The binder covers a patch of small ribosomal subunit protein uS8m, from Pezizomycotina, where a helix bearing nonpolar side chains lies beside a strand and several loops, with arginines scattered around them. Every structure and binding outcome here comes from computation, and nothing has been measured.

The target sequence is: MGIQQITNMCSHLQNASRARLGLTSLPNTKYNLALALALHRAGFISSITRGGPHPPTPEALMTYEPEPVTSANVATRRLWVGLKYWNEEPVLKELKPISKPSRLVTASLEQLNRVARGFPAGYMKGLQLGECLFVNTDRGVLEVREAVERKVGGLVLCKVK

The starting binder, a helical miniprotein of 91 residues, is: GEEELRERTGMYKKEAMLRLIEVLSAAKDLGTGLTARELVNELAKALDDAESPEEVLEVEEEFVEKYFKGSKAYDLMKKAIKRAYEEDAAQ

A model of the two together, with the target as the first chain:
């Protein structure tokens, strides 16, 4: 599983938010889906829909019917995510990769607990108010506070605000 | 092996979560009594201890029965779960 997918997703979503797009797509991969689900749970995006190479119309979103992924259409499928705005400003302001292909950053439960409380640990700075950290763990991709609650560490993917 | 089972189980959990989010994105008010975020959190908690694809689908089916019975989305969700059972059996 290539960490480059996470780096690409961070850049893409940040660019889409800065451009004030309502909807944008990501490659339909397991890693992208895992992070998108975590972002949705944390409140940074409004929706996730698996669809084709073209954006779904508002009418299609209103009349949703699940379409199975088949071997015939799997190569063209994408994850469409809805972006959120409050008072015309993006809810998803910045996504900063922490692990990169050149340098993977793993964190123990103890290190994650320190970072979540605002203290530095290893090469990570403590989180500031309004920041979330996403970690790939044995329990899936989790926001750092959930990872601490579930007592797991893992590969630190990105910081998001 | 056990690693392959764990990976498939994780995949089924992610697919179950995506199905829920897709339904919630399509509907303004499903009459479930819970917010979209509450429903997502409830399904995530229910799936936590599932250890096989079959257990994931059983949990999802119970979740749909508990929260979506009588709603407009019920038949669509049951149909999607049935397809997932058929795909698992074909493996």

Binder helix 1 lies across the target's Leu33, Leu37 and the strand from Ser47 to Arg50. Helix 2 meets target Arg41, Arg139 and Arg150, while helix 4 reaches target Glu65. Edits always refer to the binder.

What happens when E22F, A26L, R37L and K79L add hydrophobic side chains to helices 1, 2 and 4?

Result: Predicted binding is much weaker, and the variant cannot be placed reliably on the target. In the starting binder, Glu22 and Arg37 hydrogen-bond to the backbone of target Arg50 and Arg41, respectively, and Lys79 pairs with target Glu65. The new side chains can do none of this, which may explain the loss.

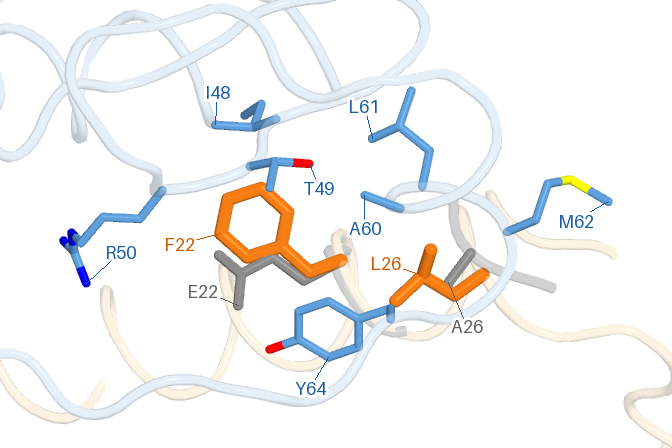
E22F and A26L, overlaid on the earlier pose near target Thr49, Arg50 and Tyr64, with old side chains gray, new ones orange and target residues blue. Only one of the repeated predictions is pictured each time, with dashes for its possible hydrogen bonds; the text counts only contacts that most of the models share.

How does the starting design respond to R37A and N41Q in helix 2, with L76K and K79R in helix 4?

Result: This variant comes out far behind in the prediction, with no dependable pose. Binder Arg37 and Asn41 both originally hydrogen-bond to target Arg41, so disturbing them is a plausible cause, though the helix 4 edits may contribute.

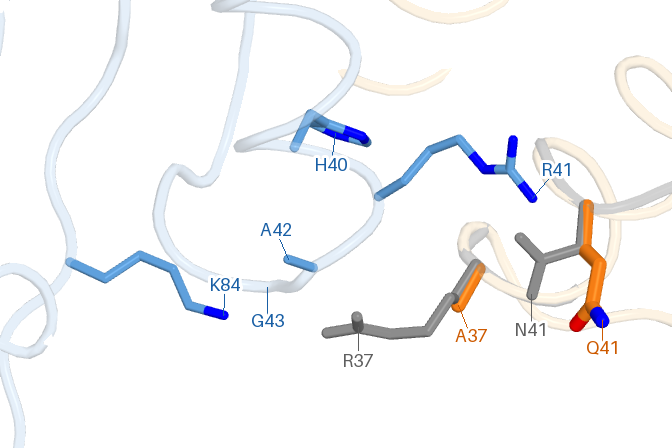
R37A and N41Q, overlaid on the earlier pose near target His40, Arg41 and Gly43.

What does reversing a charge in helix 1 with K14E do?

Result: Predicted binding is improved, and K14E is carried forward. Binder Lys14 lies against target Leu33, Ala34 and Leu37; Glu14 keeps the latter two, and binder Ala44 gains contact with target Arg41. With target Lys30 nearby, a negative charge probably suits this spot better than a positive one.

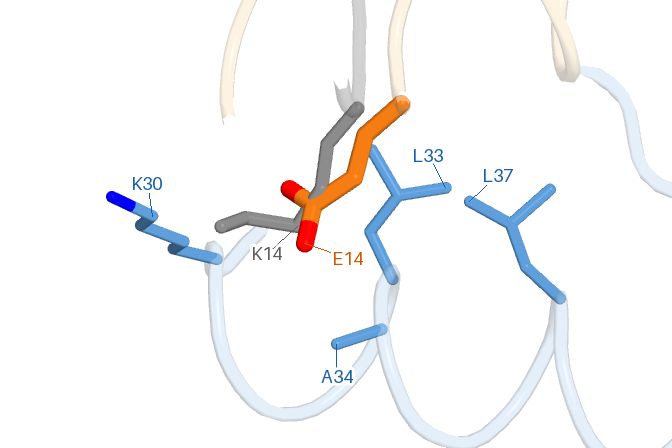
K14E beside target Lys30, Leu33, Ala34 and Leu37.

What about adding G10L and E22Q along the same helix?

Result: Predicted affinity is higher, and both edits join the best design so far. Binder Leu10 rests on target Arg139 and Gly140, where glycine has no lasting contact. Binder Gln22 gives up a hydrogen bond to target Thr49 but keeps the one to the Arg50 backbone. The added packing may be responsible, but neither edit is tested alone.

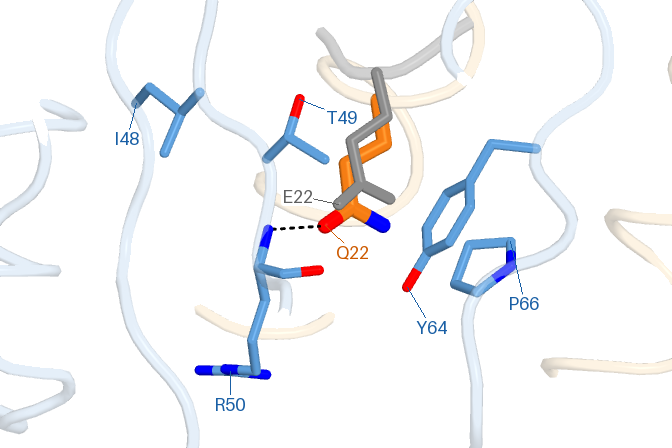
E22Q beside target Thr49, Arg50 and Tyr64.

Does it matter if Q22E restores the glutamate, alongside S25G, A36T and K78M?

Result: Predicted binding is essentially unchanged, and the edits are dropped. Binder Glu22 holds the target's Arg50 backbone and adds a hydrogen bond to Tyr64, while binder Glu14 pairs with target Lys30. The other edited residues make little or no contact. Position 22 appears to accept either acid or amide.

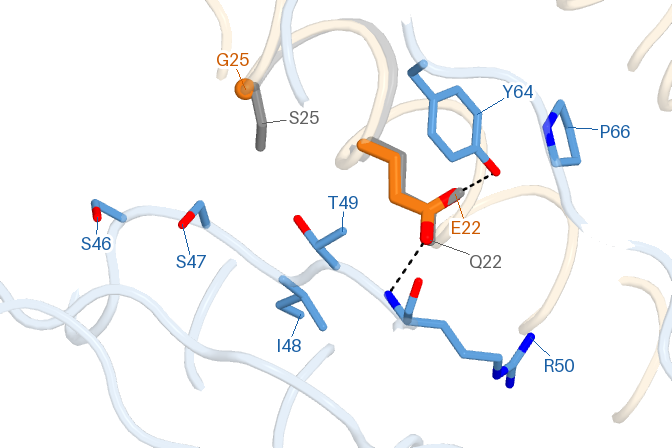
Q22E and S25G near target Ser47, Thr49, Arg50 and Tyr64.

What follows from D29L in a loop and K45R in helix 2?

Result: The variant underperforms badly in silico. Binder Arg45 gains a salt bridge to target Glu149, binder Leu76 loses contact with target Glu65, and position 29 has no stable contact before or after. A new salt bridge does not guarantee a better design.

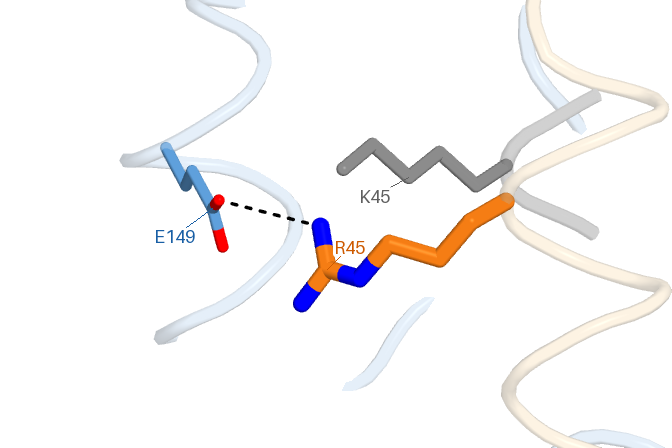
K45R beside target Glu149.

And if D29L is paired with E42R in helix 2?

Result: Predicted binding is reduced. Neither position engages the target consistently in either design, so the contacts offer no explanation.

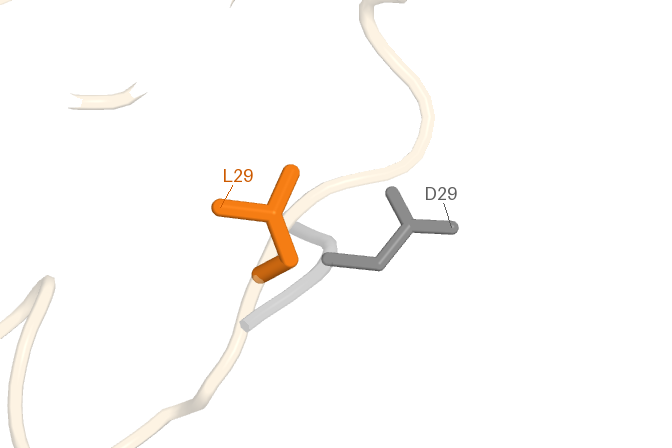
D29L, with no target residue near enough to draw.

What does D29L do by itself?

Result: Predicted affinity is far lower, so this edit could account for the previous two losses. Binder Leu29 stays off the target, and a new contact between binder Ala80 and target Pro66 does not explain the drop. Aspartate often stabilizes turns, so the binder's own loop may be affected.

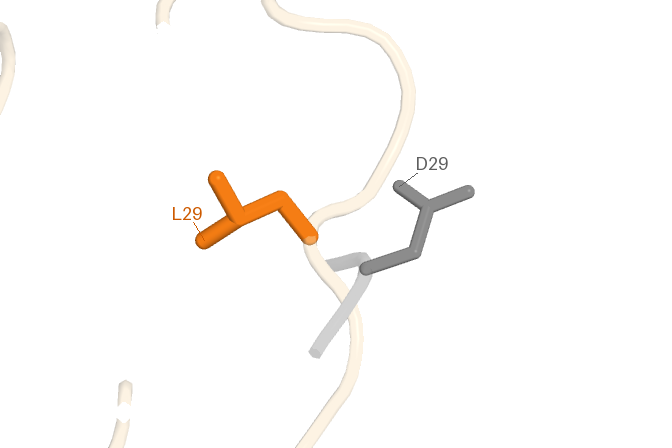
D29L as a lone edit, with no target residue in drawing range.

How do E7P and E15Q in helix 1 fare?

Result: They come out behind in the prediction. Binder Glu15 forms a salt bridge with target Arg50, which Gln15 replaces with a hydrogen bond, and binder Ala44 and Leu76 lose contacts. The missing charge may matter, but proline could also distort the helix without meeting the target.

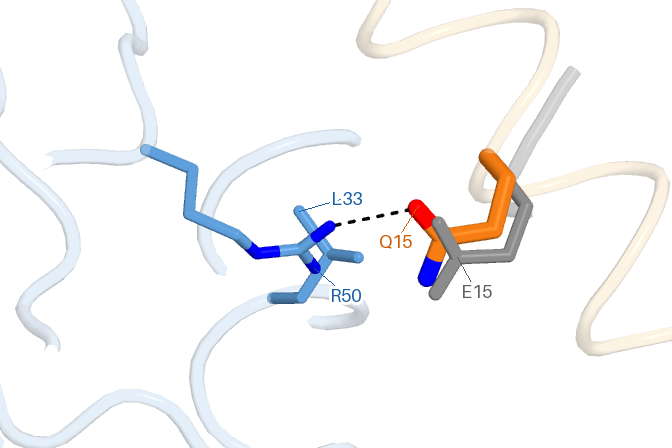
E15Q beside target Leu33 and Arg50.

Suppose L18D and I21L in helix 1 come with L76A and R83L in helix 4: what then?

Result: Predicted binding is greatly reduced, and the binder sits differently. Its Leu18 originally nestles against target Leu33, Ile48 and Arg50, whereas Asp18 forms salt bridges with target Arg50 and Arg77. Binder residue 21 leaves target His40, Ser47 and Ile48 for Leu33 and Arg50. A charge in this nonpolar cluster probably disrupts the fit, although the edits are not separated.

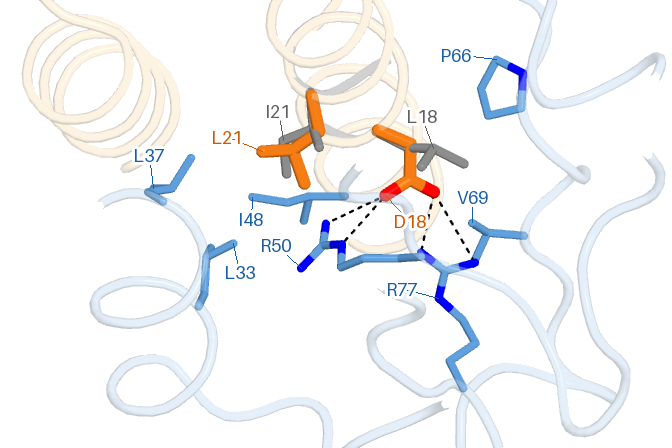
L18D and I21L near target Leu33, Ile48, Arg50 and Arg77, with the old binder overlaid on the new pose.

What is the effect of M11Y, E14M and E15F in helix 1, plus E87L in helix 4?

Result: Modelled binding is much weaker. Binder Tyr11 keeps contact with target Lys30, Met14 adds target Leu33, and Leu87 settles against target Pro68. Binder Phe15 leans on target Arg50 but cannot form the salt bridge. The extra nonpolar contact seems a poor trade for negative charge beside this basic surface.

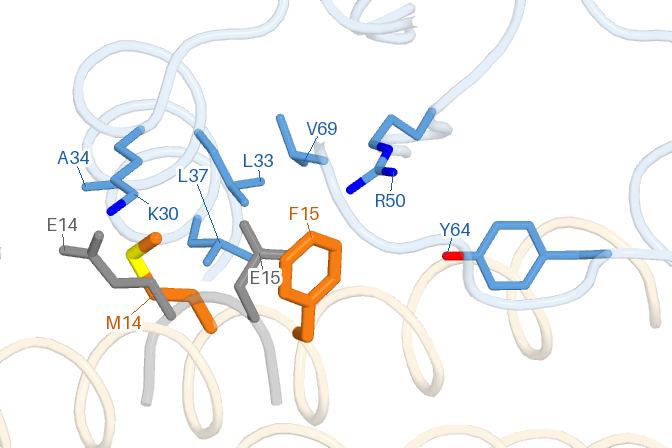
E14M and E15F near target Lys30, Leu33, Leu37 and Arg50.

Where do E7D, E14R and S25T in helix 1, with E87G in helix 4, leave the design?

Result: It falls far behind in the prediction, and its placement is too uncertain to read contacts from. Binder Arg14 returns a positive charge to the vicinity of target Lys30. Repulsion would fit the K14E outcome, but any of these edits may share the blame.

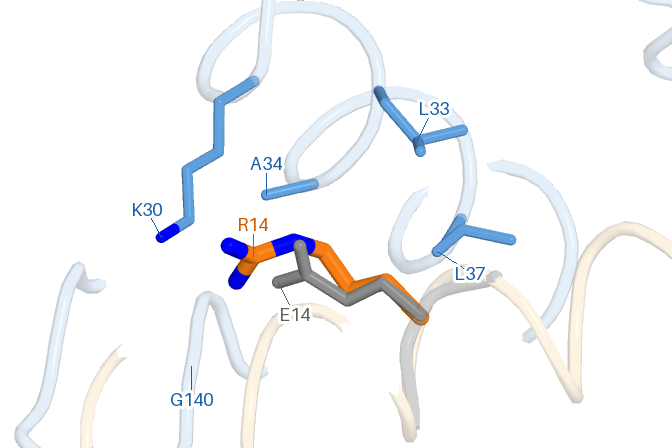
E14R, overlaid on the earlier pose near target Lys30, Ala34 and Leu37.

What comes of S25L, A36T, Y67Q and D88L, one in each helix?

Result: The variant outperforms the best design so far in silico and takes its place. Binder Leu25 only brushes target Ser47, Thr49 and Leu61, Thr36 grazes target His40, and Gln67 and Leu88 make no lasting contact. Elsewhere, binder Arg37 gains packing against target Arg41 and Gly43, and binder Asn41 gains a hydrogen bond to the Arg41 backbone, while binder Leu76 leaves target Glu65. Helix 2 may be better seated, though no single edit can be credited.

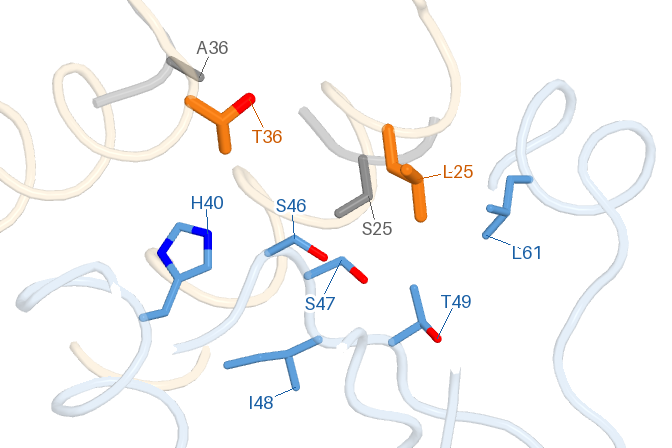
S25L and A36T near target His40, Ser47, Thr49 and Leu61.

How about E15N in helix 1 with V40L in helix 2?

Result: Predicted affinity is lower. Binder Asn15 swaps the salt bridge with target Arg50 for a hydrogen bond. Binder Leu40 loses valine's packing on target Arg41, and the contacts just gained by binder Arg37 and Asn41 disappear. Either edit could be costly.

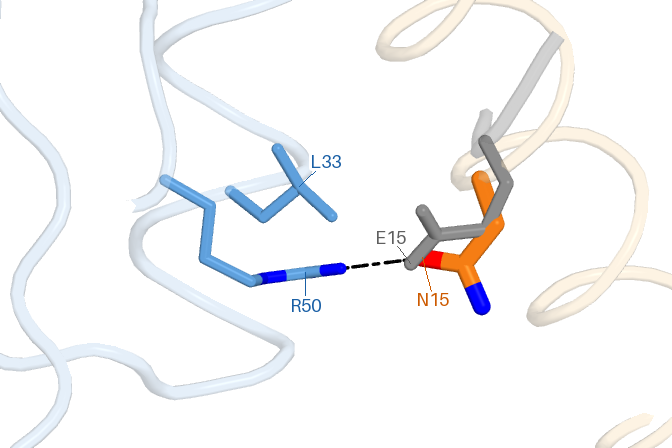
E15N beside target Leu33 and Arg50.

What changes with L10I and A26K in helix 1, and L76K and K79F in helix 4?

Result: Predicted binding stays about level, so the edits are not kept. Binder Ile10 covers target Arg139 and Gly140 as leucine does, and Lys26 rests on target Met62. The salt bridge to target Glu65 passes from binder position 79 to 76, which may offset the loss of Lys79.

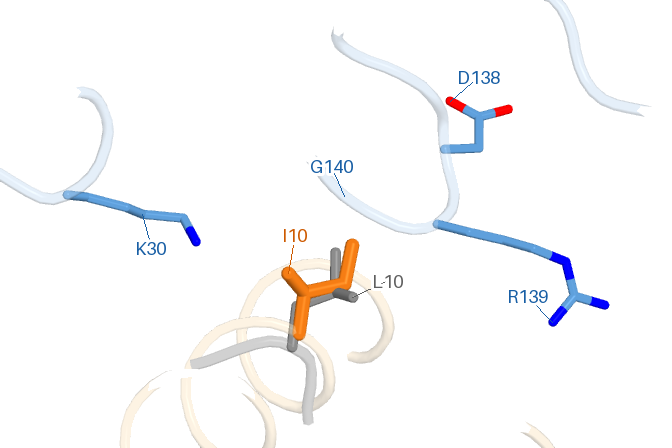
L10I near target Asp138, Arg139 and Gly140.

What do the aromatic edits L25F in helix 1 and A44W in helix 2 bring?

Result: Predicted affinity is about the same, and neither edit is retained. Binder Phe25 lies against target Ser47, Thr49, Pro58 and Leu61, while Trp44 keeps target Arg41, reaches Leu142 and hydrogen-bonds to Glu146. However, binder Arg37 and Val40 lose their packing on target Arg41, so gains and losses may cancel.

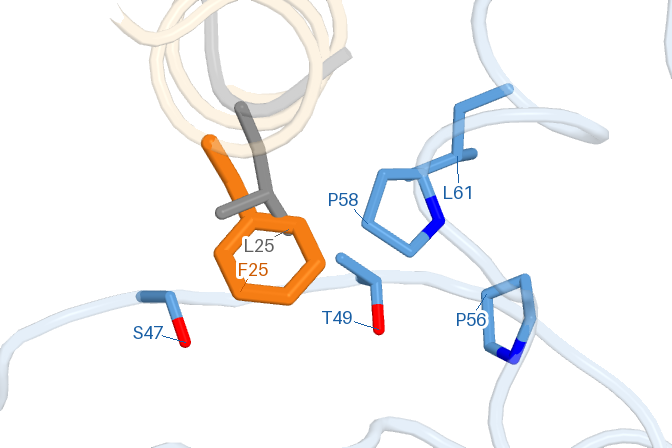
L25F near target Ser47, Thr49, Pro58 and Leu61.

The best design overall carries G10L, K14E, E22Q, S25L, A36T, Y67Q and D88L. Its predicted binding is far stronger than the starting design's, and its interface is modelled with confidence.

Its sequence is: GEEELRERTLMYKEEAMLRLIQVLLAAKDLGTGLTTRELVNELAKALDDAESPEEVLEVEEEFVEKQFKGSKAYDLMKKAIKRAYEELAAQ

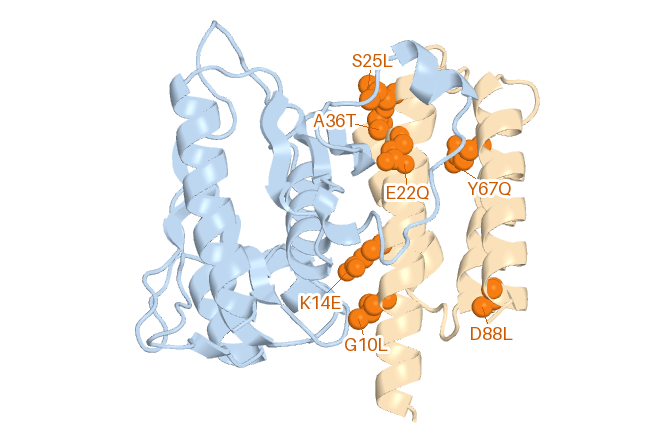
The final complex, with the target pale blue, the binder pale orange and side chains that differ from the start as orange spheres.

What, then, does this target want from a binder? The predictions favor a nonpolar face on helix 1, with binder Met17, Leu18 and Ile21 covering target Leu33, Leu37 and Ile48, and leucine or isoleucine at position 10 against target Arg139 and Gly140. Beside that face they favor glutamates at binder positions 14 and 15, near target Lys30 and Arg50, and glutamine or glutamate at 22 to hydrogen-bond to the Arg50 backbone.

On helix 2, the favored design surrounds target Arg41 with binder Arg37, Val40, Asn41 and Ala44, while binder Asp48 pairs with target Arg139 and Arg150. A helix 4 lysine, at 79 or apparently 76, meets target Glu65.

The predictions disfavor leucine in place of binder Asp29, even though it lies off the interface, and lysine at 14. Combined edits also suggest avoiding a charge at binder position 18, a neutral residue at 15, and hydrophobic replacements for the side chains that hydrogen-bond to the target's backbone.